# A helical minibinder against an archaeal DNA-binding protein

The surface covered by the binder lay on an archaeal DNA-binding protein, along two helical stretches and their adjoining loops. Leucine, isoleucine and valine side chains gave it a nonpolar middle, bordered by polar and charged residues.

Target sequence: MTAAQDDELTRLRQQRLVEMREQMENQAISQMQEEEQAAAELQNKSNLAMAMKTVLSSEARERLARLELSRPELAEQVRQQLADLDKEGRISIPVSDLSLKKILAGLEEKKHNSSIRRI

Starting binder sequence: SSEAARREAALIRLVELRVLAASGDDDTADVVARLERRLDRLEREGISDSDIVIESRRLIEALKKRSAQ

Computed backbone of the complex, before any changes:
């Protein structure tokens, strides 16, 4: 083995160690970002649940909880928009069950009509 | 009173519009059509100068620009 071959092996090993360190650092950053995002989502869900206690009447909260059983993503979006509008000072609270019922009826209107037309 | 009823109707439509616009699973053209119908209804009900009409027009225009790229 020559000195030039030993120098090349040393250089390749150093390059590989740098690459491995960068890969481990990138994995750690990615893990931290995933954990931060999961924590933010959990905190947002908790904040929305607390906000709904003041934003909605008791009966309206129960109606939205029933919707969540069949349409969880829609229920979450309704909660998010109500909370945002409350933060903006653009709604009068508490929102009654009648008002929420009308909101939900309006949101469901067109998907049923689309199914009927396939006859 | 009748002003309170109109304000409640505007709130109901505002929530519907924001939820429809925020839903990302539907065709943008279908969402725009649904929003335009809601806007037309608000105008027929005499709610043409409210914040909800202004926000509705702005939201519809934003959605149209997104789909017209």
């Amino acid at each position: 083995m020559t000195a030039a071959q030993d120098d090349e092996l040393t250089r390749l090993r150093q390059q590989r160690l740098v690459e491995m360190r960068e890969q481990m650092e990138n994995q750690a950053i990615s893990q931290m970002q995933e954990e931060e995002q999961a924590a933010a989502e959990l905190q947002n869900k908790s904040n929305l649940a607390m906000a709904m206690k003041t934003v909605l009447s008791s009966e309206a909260r129960e109606r939205l909880a029933r919707l969540e059983l069949s349409r969880p993503e829609l229920a979450e979006q309704v909660r998010q928009q109500l909370a945002d509008l409350d933060k903006e000072g653009r709604i009068s609270i508490p929102v009654s069950d009648l008002s929420l019922k009308k909101i939900l009826a309006g949101l469901e209107e067109k998907k049923h009509n689309s199914s009927i037309r396939r006859i | 009173s009748s002003e309170a009823a109109r304000r409640e109707a505007a709130l109901i439509r505002l929530v519907e519009l924001r939820v429809l616009a925020a839903s990302g699973d539907d065709d943008t053209a279908d969402v725009v059509a649904r929003l335009e119908r809601r806007l037309d209804r608000l105008e027929r009900e005499g709610i043409s100068d409210s914040d909800i009409v202004i926000e509705s027009r702005r939201l519809i225009e934003a959605l149209k620009k997104r789909s017209a790229q």

The binder had 69 residues in three helices. Its first helix supplied most of the interface, placing L11, I12, L14, V15, V19 and L20 against a patch that included target V78, L82, L85, I91, I103 and L107. At the border, binder E8 hydrogen-bonded to target S99, while binder R18 and E55 formed salt bridges with target E88 and R90, respectively.

All structures and effects on binding described here were computed, not measured. Each design was made from the best sequence up to that point, called the parent sequence, and compared with it.

## The second helix and the middle of the first

Introducing R to K at position 37 into the binder left its predicted affinity about the same. Neither side chain made a lasting contact with the target from this site on the second helix, and both carried a positive charge. The parent sequence was retained.

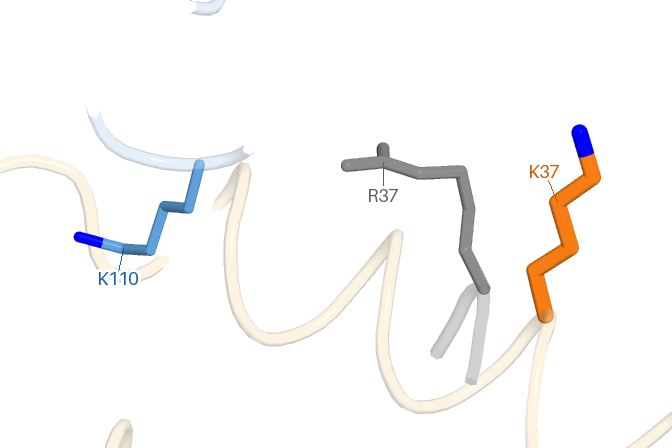
R to K at binder position 37 is shown with target K110, with the old side chain in gray, the new one in orange and the target in blue. Dashes in these pictures mark polar contacts in a single prediction; a bond that most other predictions lack is treated as absent in the text.

With E to P at position 16, predicted binding improved. The glutamate had rested against target I103, whereas the proline reached target G106 and L107 as well. The binder shifted, and its E8 exchanged the hydrogen bond to target S99 for bonds to target S92. Proline often strains a helix, but removing a charge from beside nonpolar residues may have outweighed that cost. This design became the parent sequence.

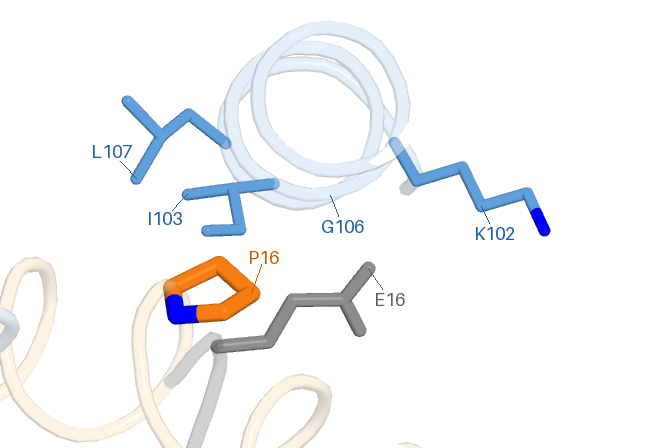
E to P at binder position 16 is shown with target K102, I103, G106 and L107.

## The amino-terminal end of the first helix

The variant with E to F at position 8 was dropped, as it was predicted to bind far worse. In the parent sequence, E8 lay against target I91 and S92 and hydrogen-bonded to both the side chain and the backbone of S92. The variant could not be placed reliably on the target. A phenyl ring cannot replace those bonds, which probably contributed to the loss.

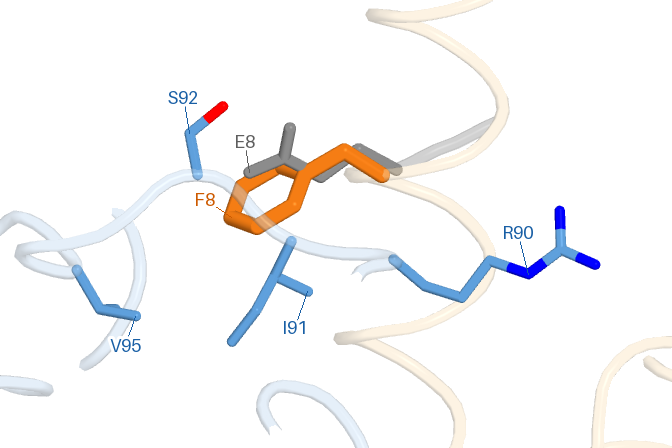
E to F at binder position 8 is overlaid on the parent pose, with target R90, I91, S92 and V95.

Introducing R to D at position 6 raised the predicted affinity. Neither residue held a steady contact with the target, but the packing changed elsewhere: binder L11, I12 and R18 gained contacts with target I91, S99 and L85, respectively, while binder E8 and V15 lost some. An acidic residue near the start of a helix can stabilize it, so the benefit may have been indirect. The edit was carried forward.

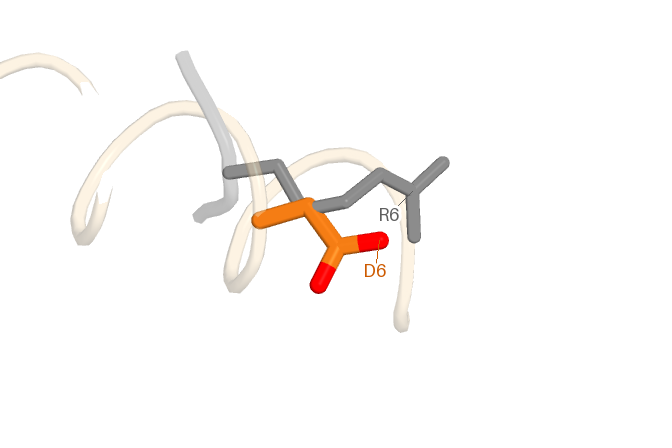
R to D at binder position 6 is shown, with no target residue near enough to be drawn.

## The nonpolar middle of the interface

With L to F at position 11 and R to E at position 58, predicted binding weakened sharply. Binder L11 had touched target R90 and I91, while R58, on the third helix, had no regular partner on the target. No dependable arrangement of the complex emerged, and this design alone could not separate the two edits. The pair was discarded.

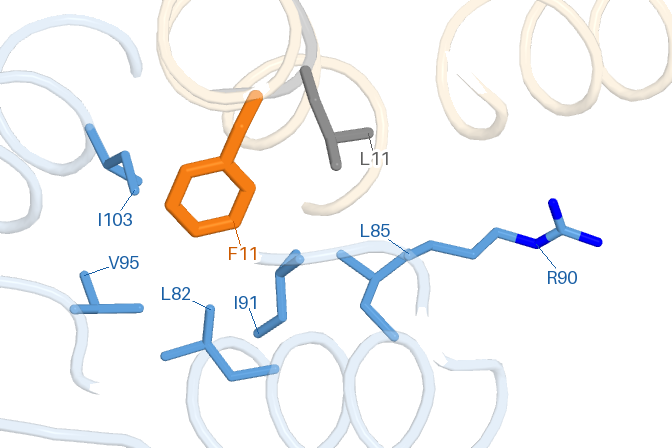
L to F at binder position 11 is shown with target L82, L85, R90, I91, V95 and I103.

The variant with only L to F at position 11 was predicted to bind far worse and was set aside. The ring kept the contact with target I91, left R90 and reached L82, L85, V95 and I103. However, the binder moved, its I12 lost target I103, and its R18 no longer lay against target Q81 and L85. Making room for the larger side chain apparently cost more than the new contacts returned.

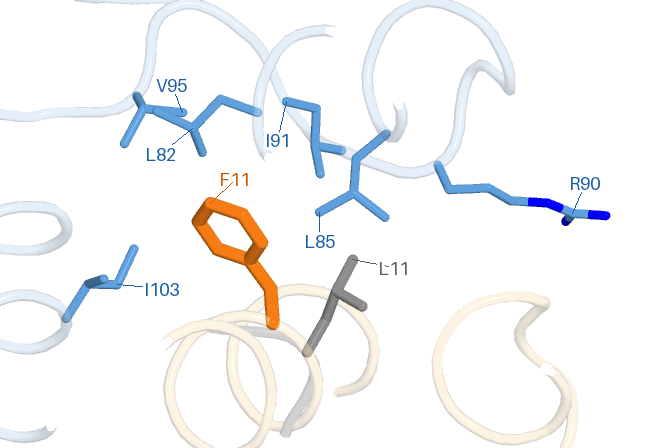
The single edit L to F at binder position 11 is shown with target L82, L85, R90, I91, V95 and I103.

Introducing V to S at position 15 greatly lowered the predicted affinity. The valine had sat against target L82 and I103, and with serine the placement of the binder became uncertain. A small polar side chain would cover these residues poorly and might bury a hydroxyl group without a partner. The parent sequence kept its valine.

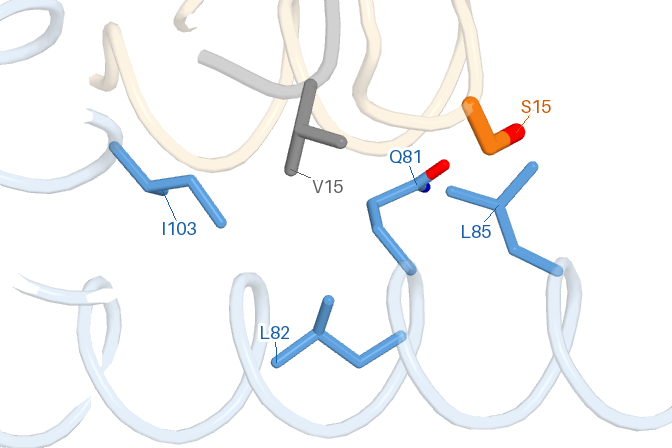
V to S at binder position 15 is overlaid on the parent pose, with target Q81, L82, L85 and I103.

With L to F at position 11 and R to I at position 13, predicted binding improved. Where leucine had met target R90 and I91, the ring now lay among target L85, I91 and I103. Binder R7 gained a hydrogen bond to the backbone of target R90, binder E8 returned to target S99, and binder I12 moved from target S99 to K102. Binder R18 lost its hydrogen bond to target Q81, and binder R34 lost a salt bridge with target E109.

Because F11 alone had fared so poorly, the edit at position 13 appeared to change how the ring was accommodated. The contacts did not show how, since neither R13 nor I13 steadily touched the target. Both edits entered the parent sequence.

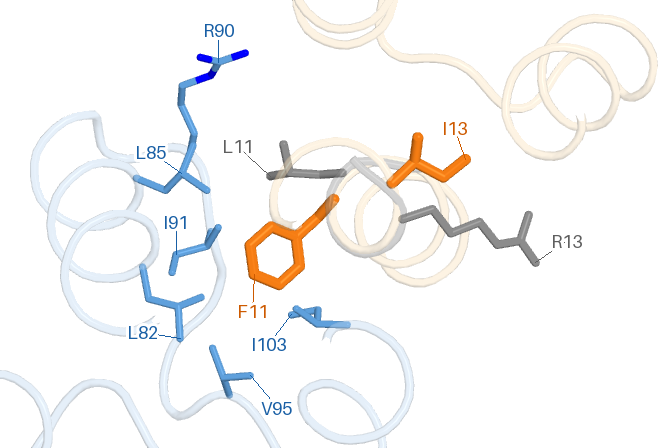
L to F at binder position 11 and R to I at position 13 are shown with target L82, L85, R90, I91, V95 and I103.

## The borders of the patch

The variant with V to L at position 19 and D to N at position 51 was rejected, with far weaker predicted binding. Leucine met the same target residues as valine, namely Q77, V78, Q81 and L107. On the third helix, D51 had formed a salt bridge with target R90, which the neutral asparagine only grazed. The binder shifted, losing the hydrogen bonds from its R7 and E8 and the contact between its V15 and target L82. Added bulk, lost charge or both could have been responsible.

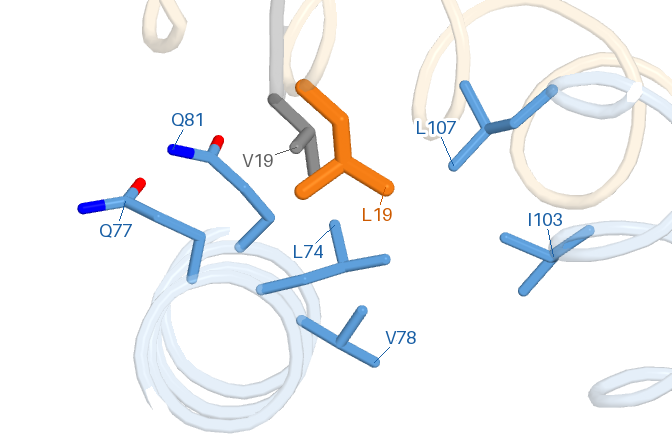
V to L at binder position 19 is shown with target L74, Q77, V78, Q81, I103 and L107.

Introducing E to L at position 8 lowered the predicted affinity by a large margin. The glutamate had hydrogen-bonded to target S99, and the leucine variant had no well-defined position on the target. Aromatic and aliphatic replacements had now both fared badly, suggesting that this site needed a polar partner for the target's serines. E8 was retained.

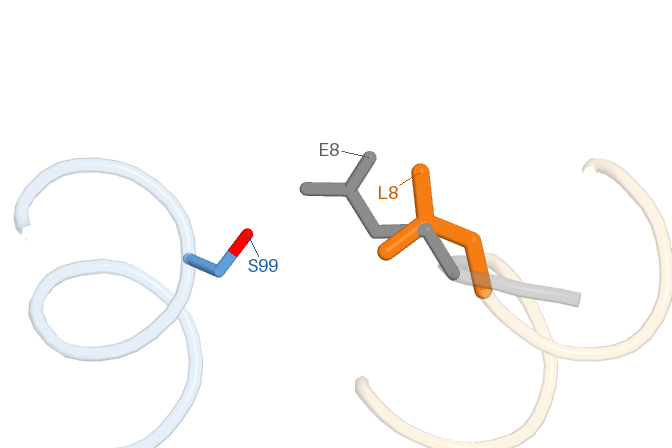
E to L at binder position 8 is overlaid on the parent pose, with target S99.

With V to I at position 31, predicted binding held steady. From the second helix, either side chain rested on target L107 and E109. The extra carbon found no new partner, and the parent sequence stayed as it was.

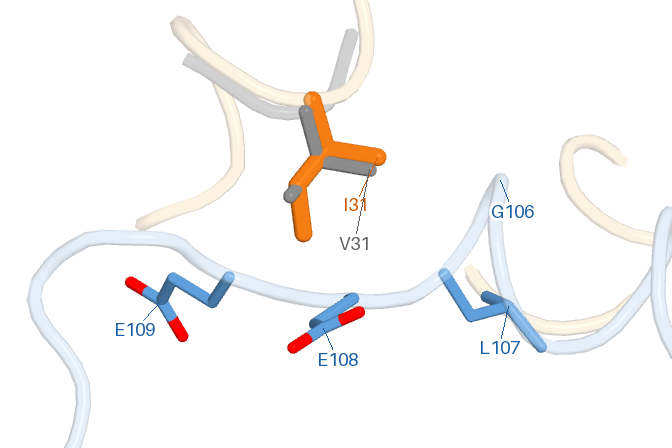
V to I at binder position 31 is shown with target G106, L107, E108 and E109.

## The central turns of the first helix

The variant with P to T at position 16 showed no predicted gain or loss. Threonine kept the contact with target L107 but gave up I103 and G106. Elsewhere, binder R7 lost its backbone hydrogen bond, and binder R34 traded a bond to the backbone of target E108 for a salt bridge with E109. The broader packing of proline thus seemed dispensable, although the edit was not adopted.

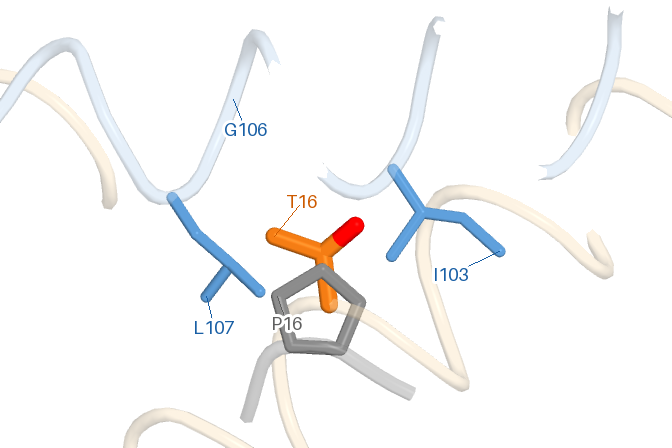
P to T at binder position 16 is shown with target I103, G106 and L107.

Introducing P to N at position 16 kept the predicted affinity about level. Asparagine touched target G106 and L107 but not I103. Binder E8 gained a salt bridge with target K102, while binder R7 and R34 lost their bonds to the target backbone and binder E55 approached the like-charged target E88. These changes may have offset one another, and proline remained.

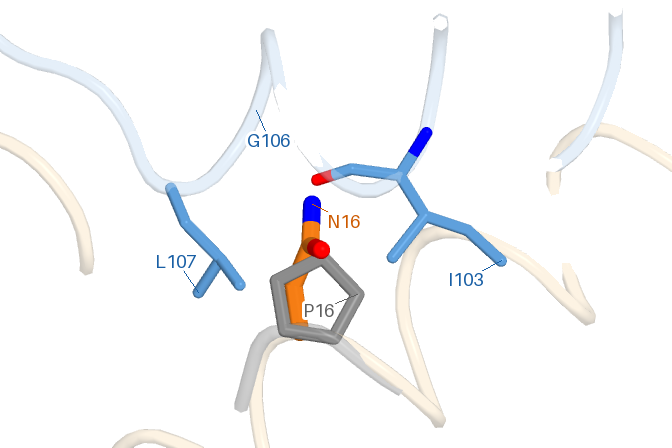
P to N at binder position 16 is shown with target I103, G106 and L107.

With L to M at position 14, modelled binding was essentially unchanged. The leucine had only brushed target L85 and R90, whereas the flexible methionine settled against L85. Binder R18 regained its hydrogen bond to target Q81, and binder R7 lost its bond to target R90. Closer packing brought no clear advantage, so the edit was not carried forward.

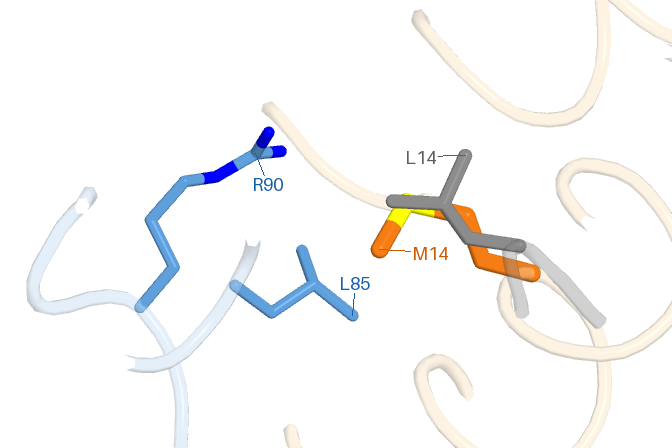
L to M at binder position 14 is shown with target L85 and R90.

The variant with R to T at position 18 was predicted to bind far worse and was dropped. Arginine had stretched along target Q81 and L85 and formed a salt bridge with E88, despite the nearby positive charge of target R90. Threonine reached only Q81. Binder L14 gained a contact with target L85, but binder R7 lost its hydrogen bond. The length and charge of arginine probably both served this site, where nonpolar surface adjoined an acidic residue.

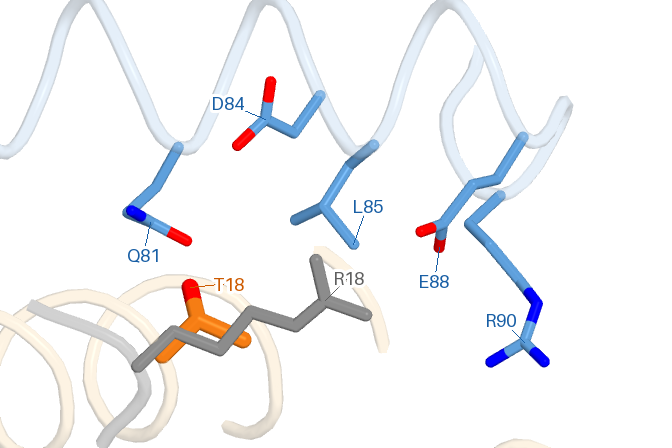
R to T at binder position 18 is shown with target Q81, D84, L85, E88 and R90.

Introducing P to Q at position 16 left the predicted affinity much as it was. Glutamine lost target G106, kept I103 and L107, and hydrogen-bonded to the backbone of K102 and I103. Among other changes, binder R34 gained a salt bridge with target E109 and binder D51 lost one with target R90. The parent sequence was kept. Since glutamine resembles glutamate without the charge, and all the neutral residues tried here fared alike, the earlier gain probably came from removing the charge more than from adding proline.

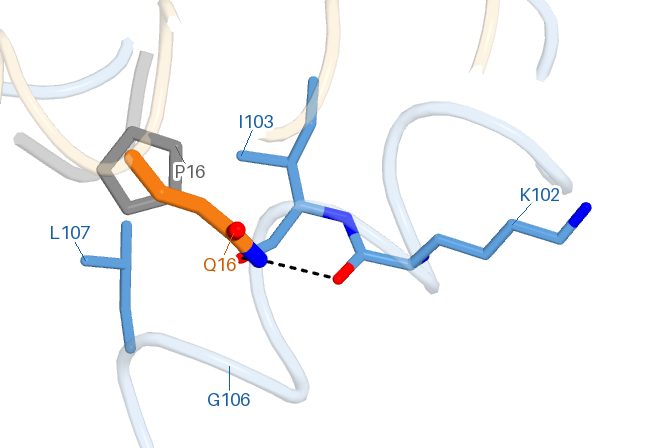
P to Q at binder position 16 is shown with target K102, I103, G106 and L107.

## The interface as a whole

The best design carried R to D at position 6, L to F at position 11, R to I at position 13 and E to P at position 16. It was predicted to bind far better than the starting sequence, and its interface was modelled with confidence.

Final binder sequence: SSEAADREAAFIILVPLRVLAASGDDDTADVVARLERRLDRLEREGISDSDIVIESRRLIEALKKRSAQ

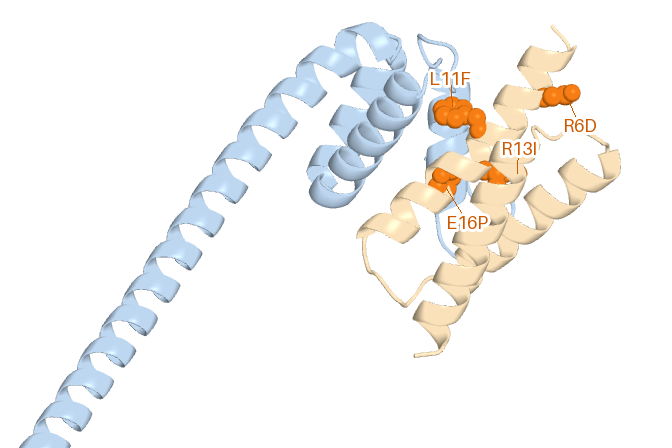
The whole complex is shown with the target in pale blue, the binder in pale orange and the side chains that differ from the start as orange spheres.

The predictions favored a helix with a closely fitted nonpolar face. Binder V15 covered target L82 and I103, and binder V19 covered target V78 and L107. Binder F11 fitted among target L85, I91 and I103, but was favored only together with I13. Position 16 accepted proline, threonine, asparagine or glutamine, pointing to a preference for an uncharged side chain. Away from the contact surface, aspartate was preferred to arginine at position 6.

At the border, the predictions favored glutamate at binder position 8, within reach of a target serine, and a long, positive side chain at position 18, facing target E88. Binder D51 and E55 paired with target R90, although neither was tested alone. The changes to avoid were a nonpolar residue at position 8, a small polar one at 15 or 18, phenylalanine at 11 without its accompanying edit, and leucine at 19 combined with asparagine at 51.